Client: The target is an AMP-binding enzyme C-terminal domain-containing protein from Burkholderiales.

Target sequence: MIEEPMHGHPAVALAAAVGRPDAHAGEVPAVYVQLRPGATATPAELQDWAQAHIVERAAWPKEVKILPTLPTTPVGKIFKPALTDMEIESVVQDEARSAGISLRSCSVLRDPQRGIVVRWAADQDDGALAQRLGRFTFQTERV

Starting nanobody, numbered sequentially: QVQLVESGGGLVQPGRSLRLSCAASGYIGSASVLAWYRQAPGKQRELVASIFPGDFTNYADSVKGRFTISRDNGKNTVYLQMNSLKPEDTAVYYCNVPDKNYWGQGTQVTVSS

Folding the sequences together gives this model.
């Protein structure tokens, strides 16, 4: 739905769609792209391509991110959990920034019983970040 | 703004090893991508190695089997172990956080007889 249209762009070598946590929708699409060697494209150009070639508007990514390489297994498959962890941490950092809080640490753990658990630390939080993070589906622990 | 500072460069003979370090002055996140680039005189900057969450790594073909990227999140540091150095590895090496577009100032590596 998302990855095939993105591979239609002449500059795109690999595309991976993952979920980004979202307080209202639970999650929204996020797309990571690796460009072909020597090719150029901007995130804005790739976003325009996505809107032109992905029929369902709900599947339009909020942002297309370009990396020099995507994480791949030895057999060449994209390792999406790494990209999902990047999106989760990005959300936590965005929420901390919106609350005026500097994170000291943030890690994403995958617990068999609890699912995704984000452990975070900050020196200056009167409960505001914990409250903001409670809007998302992942569990959090302040350390 | 996070500052990245590379160290460990120098002049070495072919076949020797160097270990580059890149220390960050602030939080960059354990789930960030970290990368090393290099730029030889008169050439475009090229990707050497990347490390992702879960310690997944990618390498340029020219360095596979000789270079190893690693990270120590407790020290907020990324490393590049460079073995079996060749004159073609001569370049300024830069560390980078690709998803945040943070760049260091670079450290010179010269491999010469």
């Amino acid at each position: 739905m998302i990855e095939e249209p993105m591979h239609g762009h002449p500059a795109v070598a690999l595309a991976a769609a993952v979920g980004r946590p979202d307080a209202h929708a639970g999650e929204v699409p996020a797309v990571y792209v690796q460009l072909r060697p020597g090719a150029t494209a901007t995130p804005a150009e790739l976003q325009d391509w996505a809107q032109a070639h992905i029929v369902e508007r709900a599947a339009w990514p909020k942002e297309v991110k370009i990396l020099p390489t995507l994480p791949t297994t030895p057999v060449g498959k994209i390792f999406k959990p790494a990209l999902t962890d990047m999106e989760i941490e990005s959300v936590v950092q965005d929420e901390a920034r919106s609350a005026g809080i500097s994170l000291r640490s943030c890690s994403v753990l995958r617990d068999p019983q609890r699912g995704i658990v984000v452990r975070w630390a900050a020196d200056q939080d009167d409960g505001a970040l914990a409250q903001r993070l409670g809007r998302f589906t992942f569990q959090t622990e302040r350390v | 703004q996070v500052q990245l500072v590379e160290s460990g460069g120098g002049l070495v003979q072919p076949g020797r090893s160097l270990r580059l370090s890149c220390a960050a002055s602030g939080y960059i996140g354990s789930a960030s991508v970290l990368a090393w680039y290099r730029q030889a005189p008169g050439k475009q900057r090229e990707l050497v190695a990347s490390i992702f969450p879960g310690d997944f790594t990618n390498y340029a073909d020219s360095v596979k089997g000789r270079f190893t990227i690693s990270r120590d999140n407790g020290k907020n540091t990324v490393y590049l172990q460079m073995n079996s150095l060749k004159p073609e590895d001569t370049a300024v090496y830069y560390c980078n956080v690709p998803d945040k577009n943070y760049w260091g100032q670079g450290t010179q590596v010269t491999v010469s007889s």

Consultant: All structures and binding effects here are computational predictions, not experimental measurements.

Client: What does S50T do in the nanobody's CDR2?

Consultant: It is predicted to strengthen binding. Ser50 only grazes the target's Thr69, whereas threonine rests against it, probably through its extra methyl group. This design becomes the parent, the one later substitutions are made in and compared with.

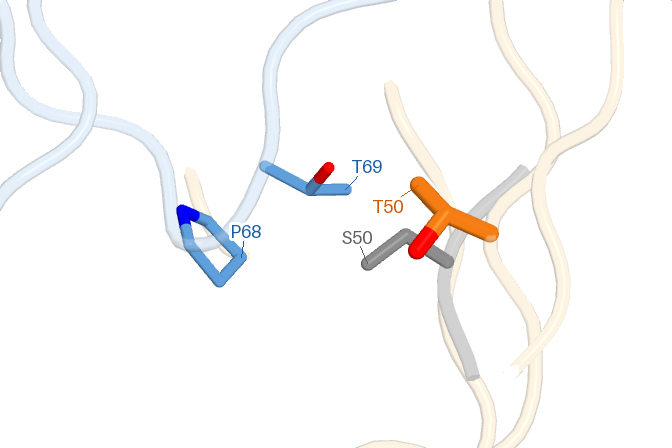
S50T near the target's Pro68 and Thr69, with the old side chain gray, the new one orange and target residues blue. Only one of the repeated predictions is pictured each time, with dashes for its possible hydrogen bonds; only those that persist from model to model count as bonds in the text.

Client: And F56I, in the same loop?

Consultant: That is expected to help. Phe56 spreads across the target's Pro71, Thr72, Thr73 and Phe79, while isoleucine keeps only Pro71 and Phe79. A compact hydrophobic side chain may fit that nonpolar pair better, though the contacts alone don't explain the gain. The parent now includes Ile56.

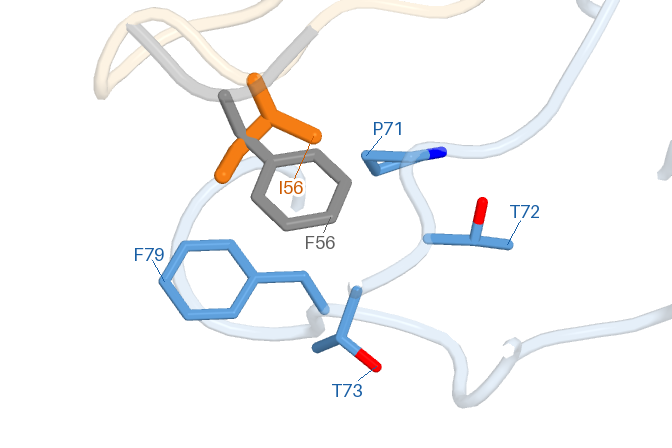
F56I with the target's Pro71, Thr72, Thr73 and Phe79.

Client: What about I28N with A31I, in CDR1?

Consultant: The pair is predicted to be neutral. Ile28 hardly reaches the target's Glu89, while Asn28 hydrogen-bonds to its Gln93 and Leu103 backbone. But Ile31 loses alanine's hold on the target's Asp85 and Glu89. Gains and losses seem to cancel, and neither substitution is kept.

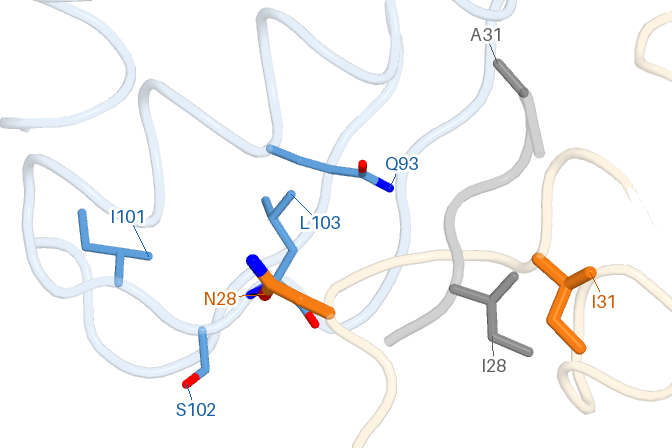
I28N and A31I, the old binder overlaid on the new pose, near the target's Gln93 and Leu103.

Client: How does I56F fare alongside P98A in CDR3?

Consultant: This design comes out behind. Phe56 regains the target's Thr72 and Thr73, but the binder's Asn58 trades hydrogen bonds to Thr69 and the Leu70 backbone for one to the Thr72 backbone. Ala98 touches the target's Pro68 as proline does. The result fits the earlier preference for isoleucine, though P98A may contribute.

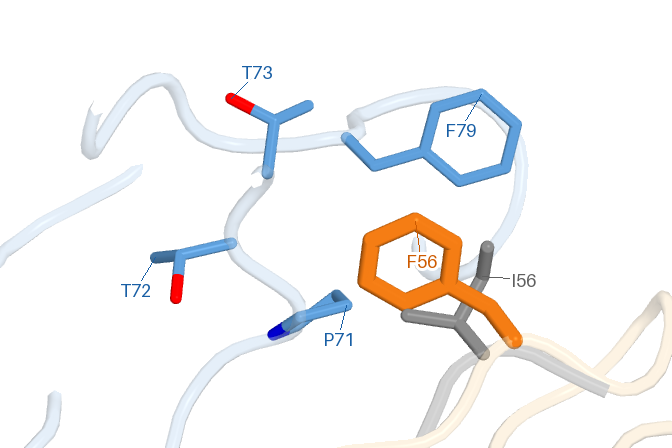
I56F with the target's Pro71, Thr72, Thr73 and Phe79.

Client: What happens with N101D in CDR3?

Consultant: The prediction is essentially unchanged. Neither side chain makes a lasting contact with the target, so the added charge apparently has little to act on.

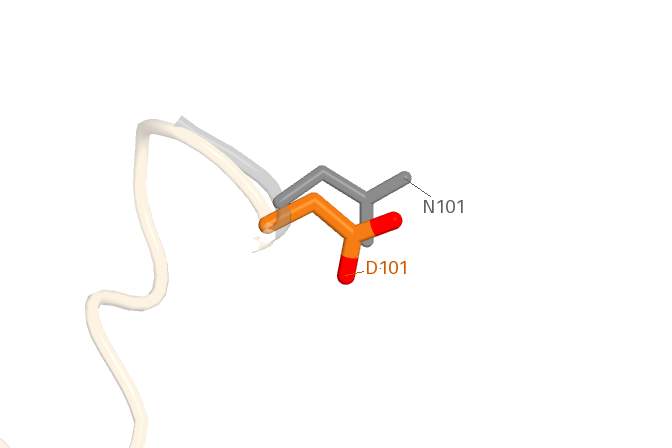
N101D, with no target residue close enough to draw.

Client: And G29K in CDR1?

Consultant: It is predicted to weaken binding. Gly29 skims the target's Glu89 and Cys106, and lysine merely brushes Arg104 and Ser105. Meanwhile the binder's Tyr27 loses Arg104 and Ser105, and its Ala31 loses Asp85. The loop may need glycine's flexibility, or a positive charge may sit poorly beside Arg104.

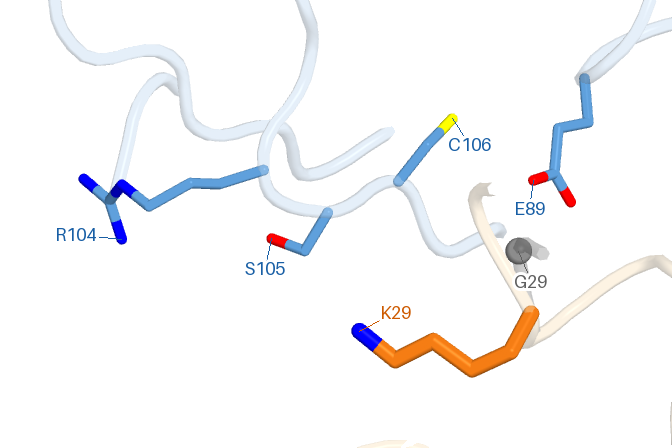
G29K near the target's Glu89, Arg104, Ser105 and Cys106.

Client: What does K100R do in CDR3?

Consultant: It is predicted to be neutral. Arginine turns lysine's glancing contact with the target's Gln93 into a hydrogen bond, but that may be worth little when water competes for both partners. The parent keeps lysine.

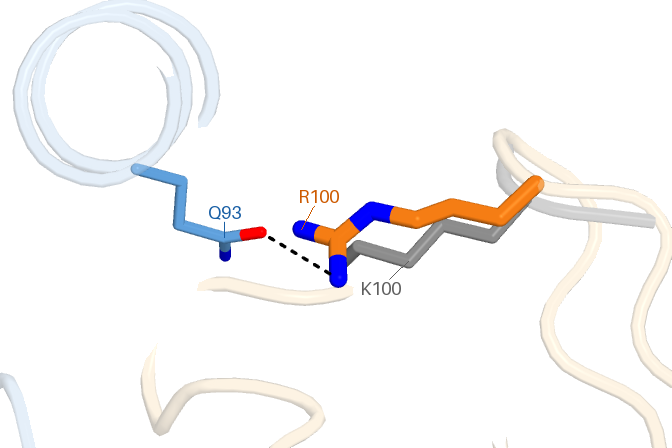
K100R with the target's Gln93.

Client: And D99N next door?

Consultant: It comes out level with the parent. Aspartate and asparagine both lie against the target's Met86, suggesting that this contact doesn't depend on charge.

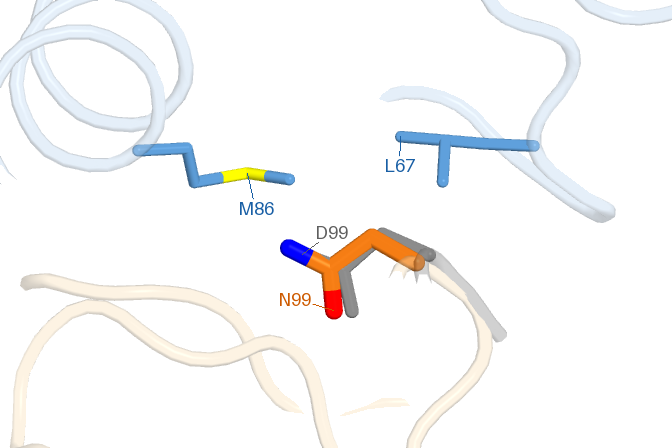
D99N near the target's Leu67 and Met86.

Client: What about S30T in CDR1?

Consultant: Little change is expected. Both residues touch the target's Ser107 and pair backbone to backbone with Cys106, in a strand. Threonine loses serine's side-chain hydrogen bond to the Cys106 backbone, so that bond looks dispensable.

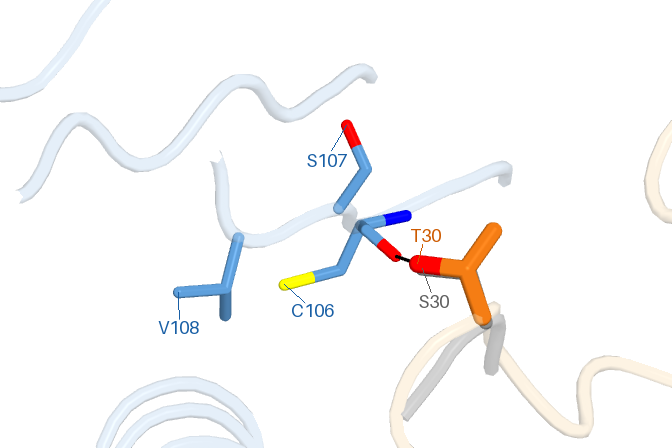
S30T with the target's Cys106, Ser107 and Val108.

Client: How do I28T and D99Y do together?

Consultant: They are expected to hurt. Thr28 grazes the target's Gln93 in place of Glu89, while Tyr99 reaches beyond Met86 to Lys65 and Leu67. The wider contact doesn't explain the setback, and either substitution could be responsible.

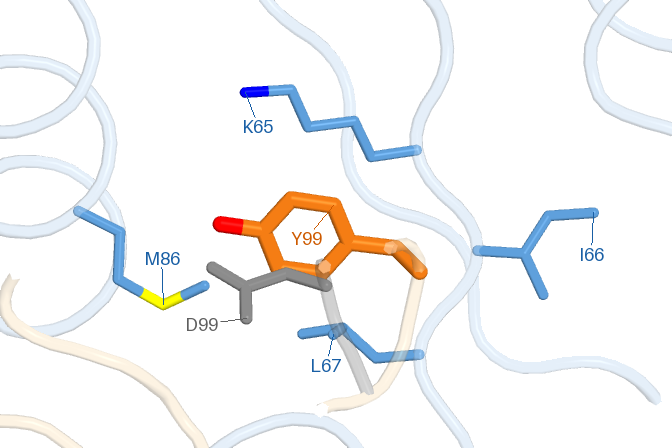
D99Y with the target's Lys65, Ile66, Leu67 and Met86.

Client: And I28V alone?

Consultant: It is predicted to be neutral. Valine gives up isoleucine's faint contact with the target's Glu89, which probably contributes little.

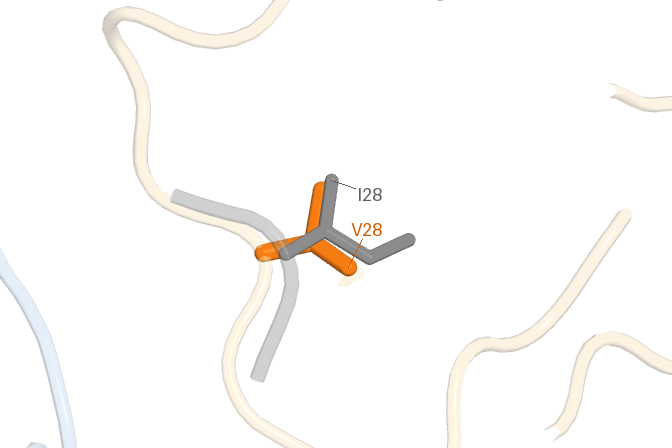
I28V, with no target residue close enough to draw.

Client: What about I56T with P98A?

Consultant: That combination is predicted to be deleterious. The smaller, more polar Thr56 keeps the target's Pro71 but loses Phe79, while Ala98 still meets Pro68. Lost hydrophobic packing is a plausible cause. However, both designs containing P98A fall behind, so losing proline's rigidity could matter too.

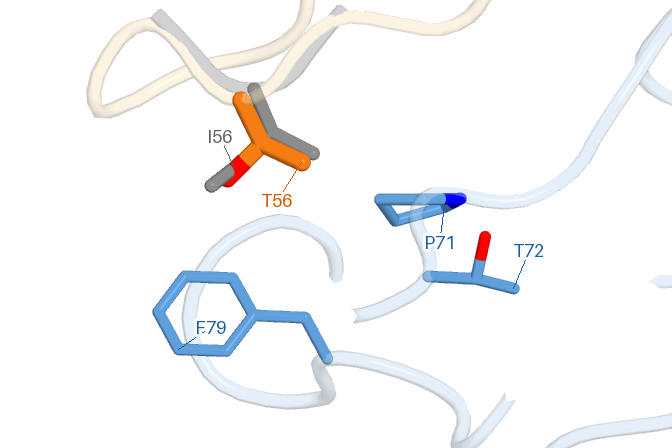
I56T with the target's Pro71, Thr72 and Phe79.

Client: And S30G with T50S?

Consultant: Together they come out about even. Gly30 loses the target's Ser107, but its backbone still pairs with Cys106 and also bonds to Glu89. Position 50 only grazes the target's Thr69 in both models, so threonine's earlier advantage may be modest or offset here. The parent retains Ser30 and Thr50.

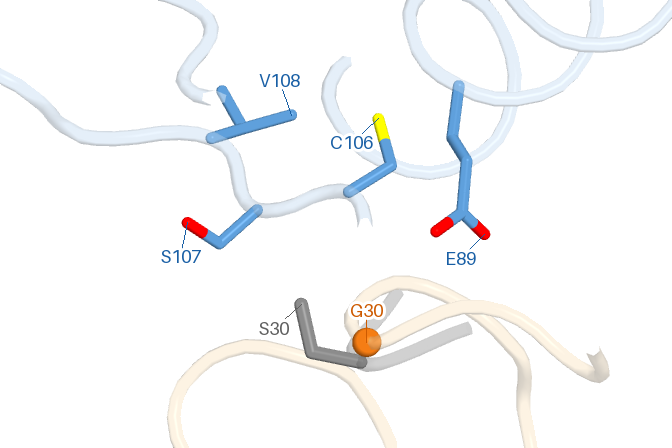
S30G with the target's Glu89, Cys106, Ser107 and Val108.

Client: What does V33A do in CDR1?

Consultant: It is expected neither to help nor to hurt. Alanine still reaches the target's Met86, so a methyl group seems sufficient. At the target's Glu89, the binder gains a salt bridge from Lys100 and loses a backbone hydrogen bond from Ala31.

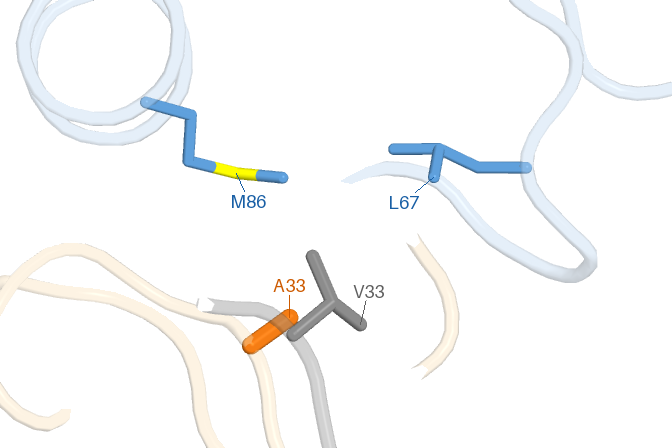
V33A near the target's Leu67 and Met86.

Client: How about F52M in CDR2 with D99E?

Consultant: The pair is predicted to be neutral. Phe52 covers the target's Thr69, Leu70 and Pro71, and methionine keeps Leu70 and Pro71. Glu99 has only light contact with Leu67 and Met86, where aspartate sits against the methionine. A flexible hydrophobic side chain can apparently replace the ring, at least in this combination.

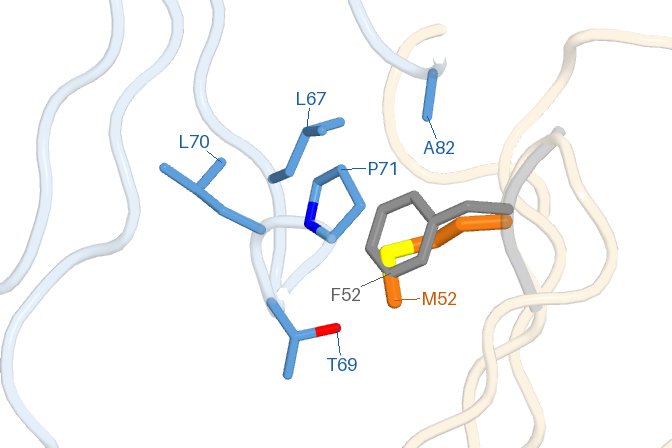
F52M with the target's Leu67, Thr69, Leu70, Pro71 and Ala82.

Client: And F52K?

Consultant: It is predicted to weaken binding severely. The complex can no longer be modelled reliably, so lysine's contacts are unknown. Since the similarly long and flexible methionine is tolerated, the likely problem is placing a charge against the target's nonpolar Leu70 and Pro71.

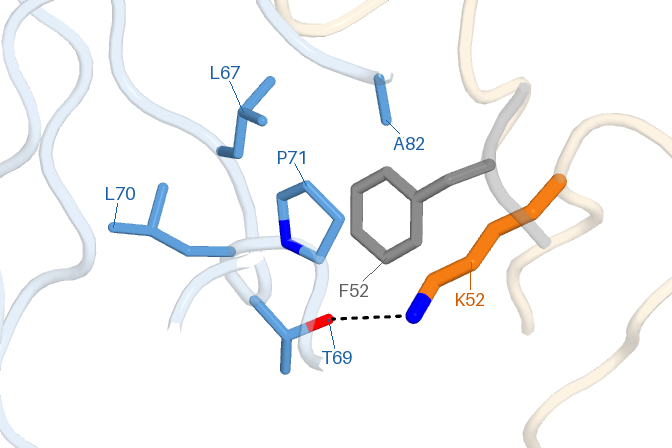
F52K with the target's Leu67, Thr69, Leu70, Pro71 and Ala82.

Client: What about Y27F in CDR1 with G54L in CDR2?

Consultant: This design comes out ahead in the prediction. Phe27 loses tyrosine's hydrogen bond to the target's Glu89, but keeps Gln93, Arg104, Ser105 and Cys106 and adds Leu103. Where Gly54 has no stable contact, leucine nestles against the target's Phe79 and Pro81. Both changes plausibly improve nonpolar packing, though their shares can't be separated. Both enter the parent.

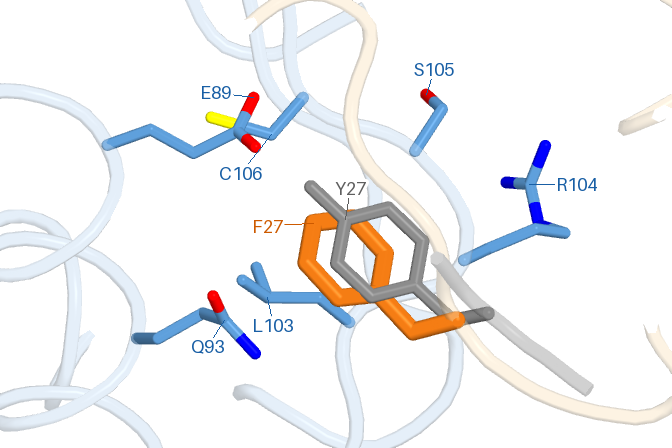
Y27F with the target's Glu89, Gln93, Leu103, Arg104, Ser105 and Cys106.

Client: And P53S in CDR2?

Consultant: The prediction hardly moves. Proline lies against the target's helical Ala82, Asp85 and Met86, whereas serine hydrogen-bonds to Asp85. The binder's Leu54 also reaches the target's Arg110. The new contacts seem to compensate for the lost packing, and the parent keeps proline.

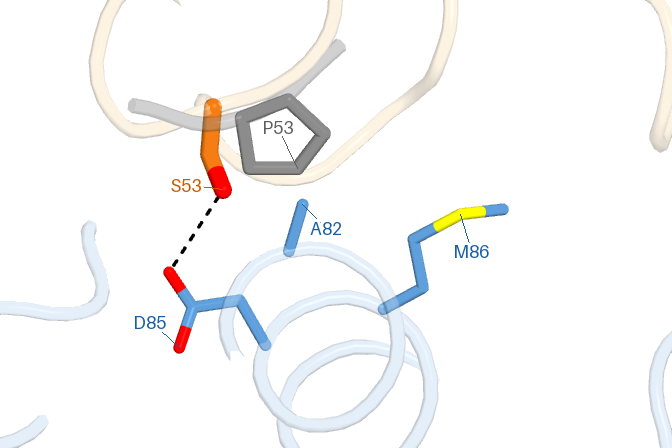
P53S with the target's Ala82, Asp85 and Met86.

Client: Which design is best overall?

Consultant: The one carrying Y27F, S50T, G54L and F56I. It comes out far ahead of the starting nanobody in the prediction, with a confidently modelled interface.

Its sequence: QVQLVESGGGLVQPGRSLRLSCAASGFIGSASVLAWYRQAPGKQRELVATIFPLDITNYADSVKGRFTISRDNGKNTVYLQMNSLKPEDTAVYYCNVPDKNYWGQGTQVTVSS

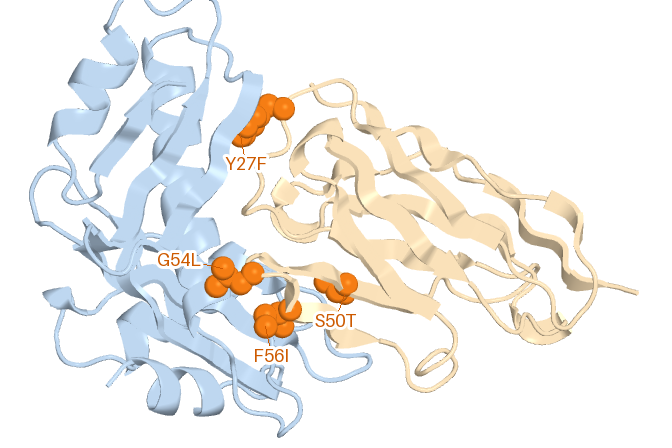
The whole final complex, target pale blue and binder pale orange, with side chains that differ from the start as orange spheres.

Client: What does this target want from a binder?

Consultant: The predictions favor hydrophobic CDR2 side chains over the target's Leu70, Pro71, Phe79 and Pro81. That means phenylalanine or perhaps methionine at binder position 52, leucine at 54 and isoleucine at 56. Nearby, the binder's Thr50 is mildly preferred, its Asn58 hydrogen-bonds to the target's Thr69 and Leu70, and its Pro98 rests on the target's Pro68.

In CDR1, they favor an aromatic ring at 27 along the target's Gln93 and Leu103 to Cys106, glycine at 29, and a small residue at 30 whose backbone pairs with Cys106. The binder's Ala31, Val33 and Pro53 cover the target helix around Asp85, Met86 and Glu89.

Binder positions 28, 99, 100 and 101 tolerate conservative substitutions without predicted gain. The predictions argue against lysine at 29 and especially at 52, against pairing P98A with phenylalanine or threonine at 56, and against combining I28T with D99Y. An extra contact or hydrogen bond is not enough by itself to improve predicted binding.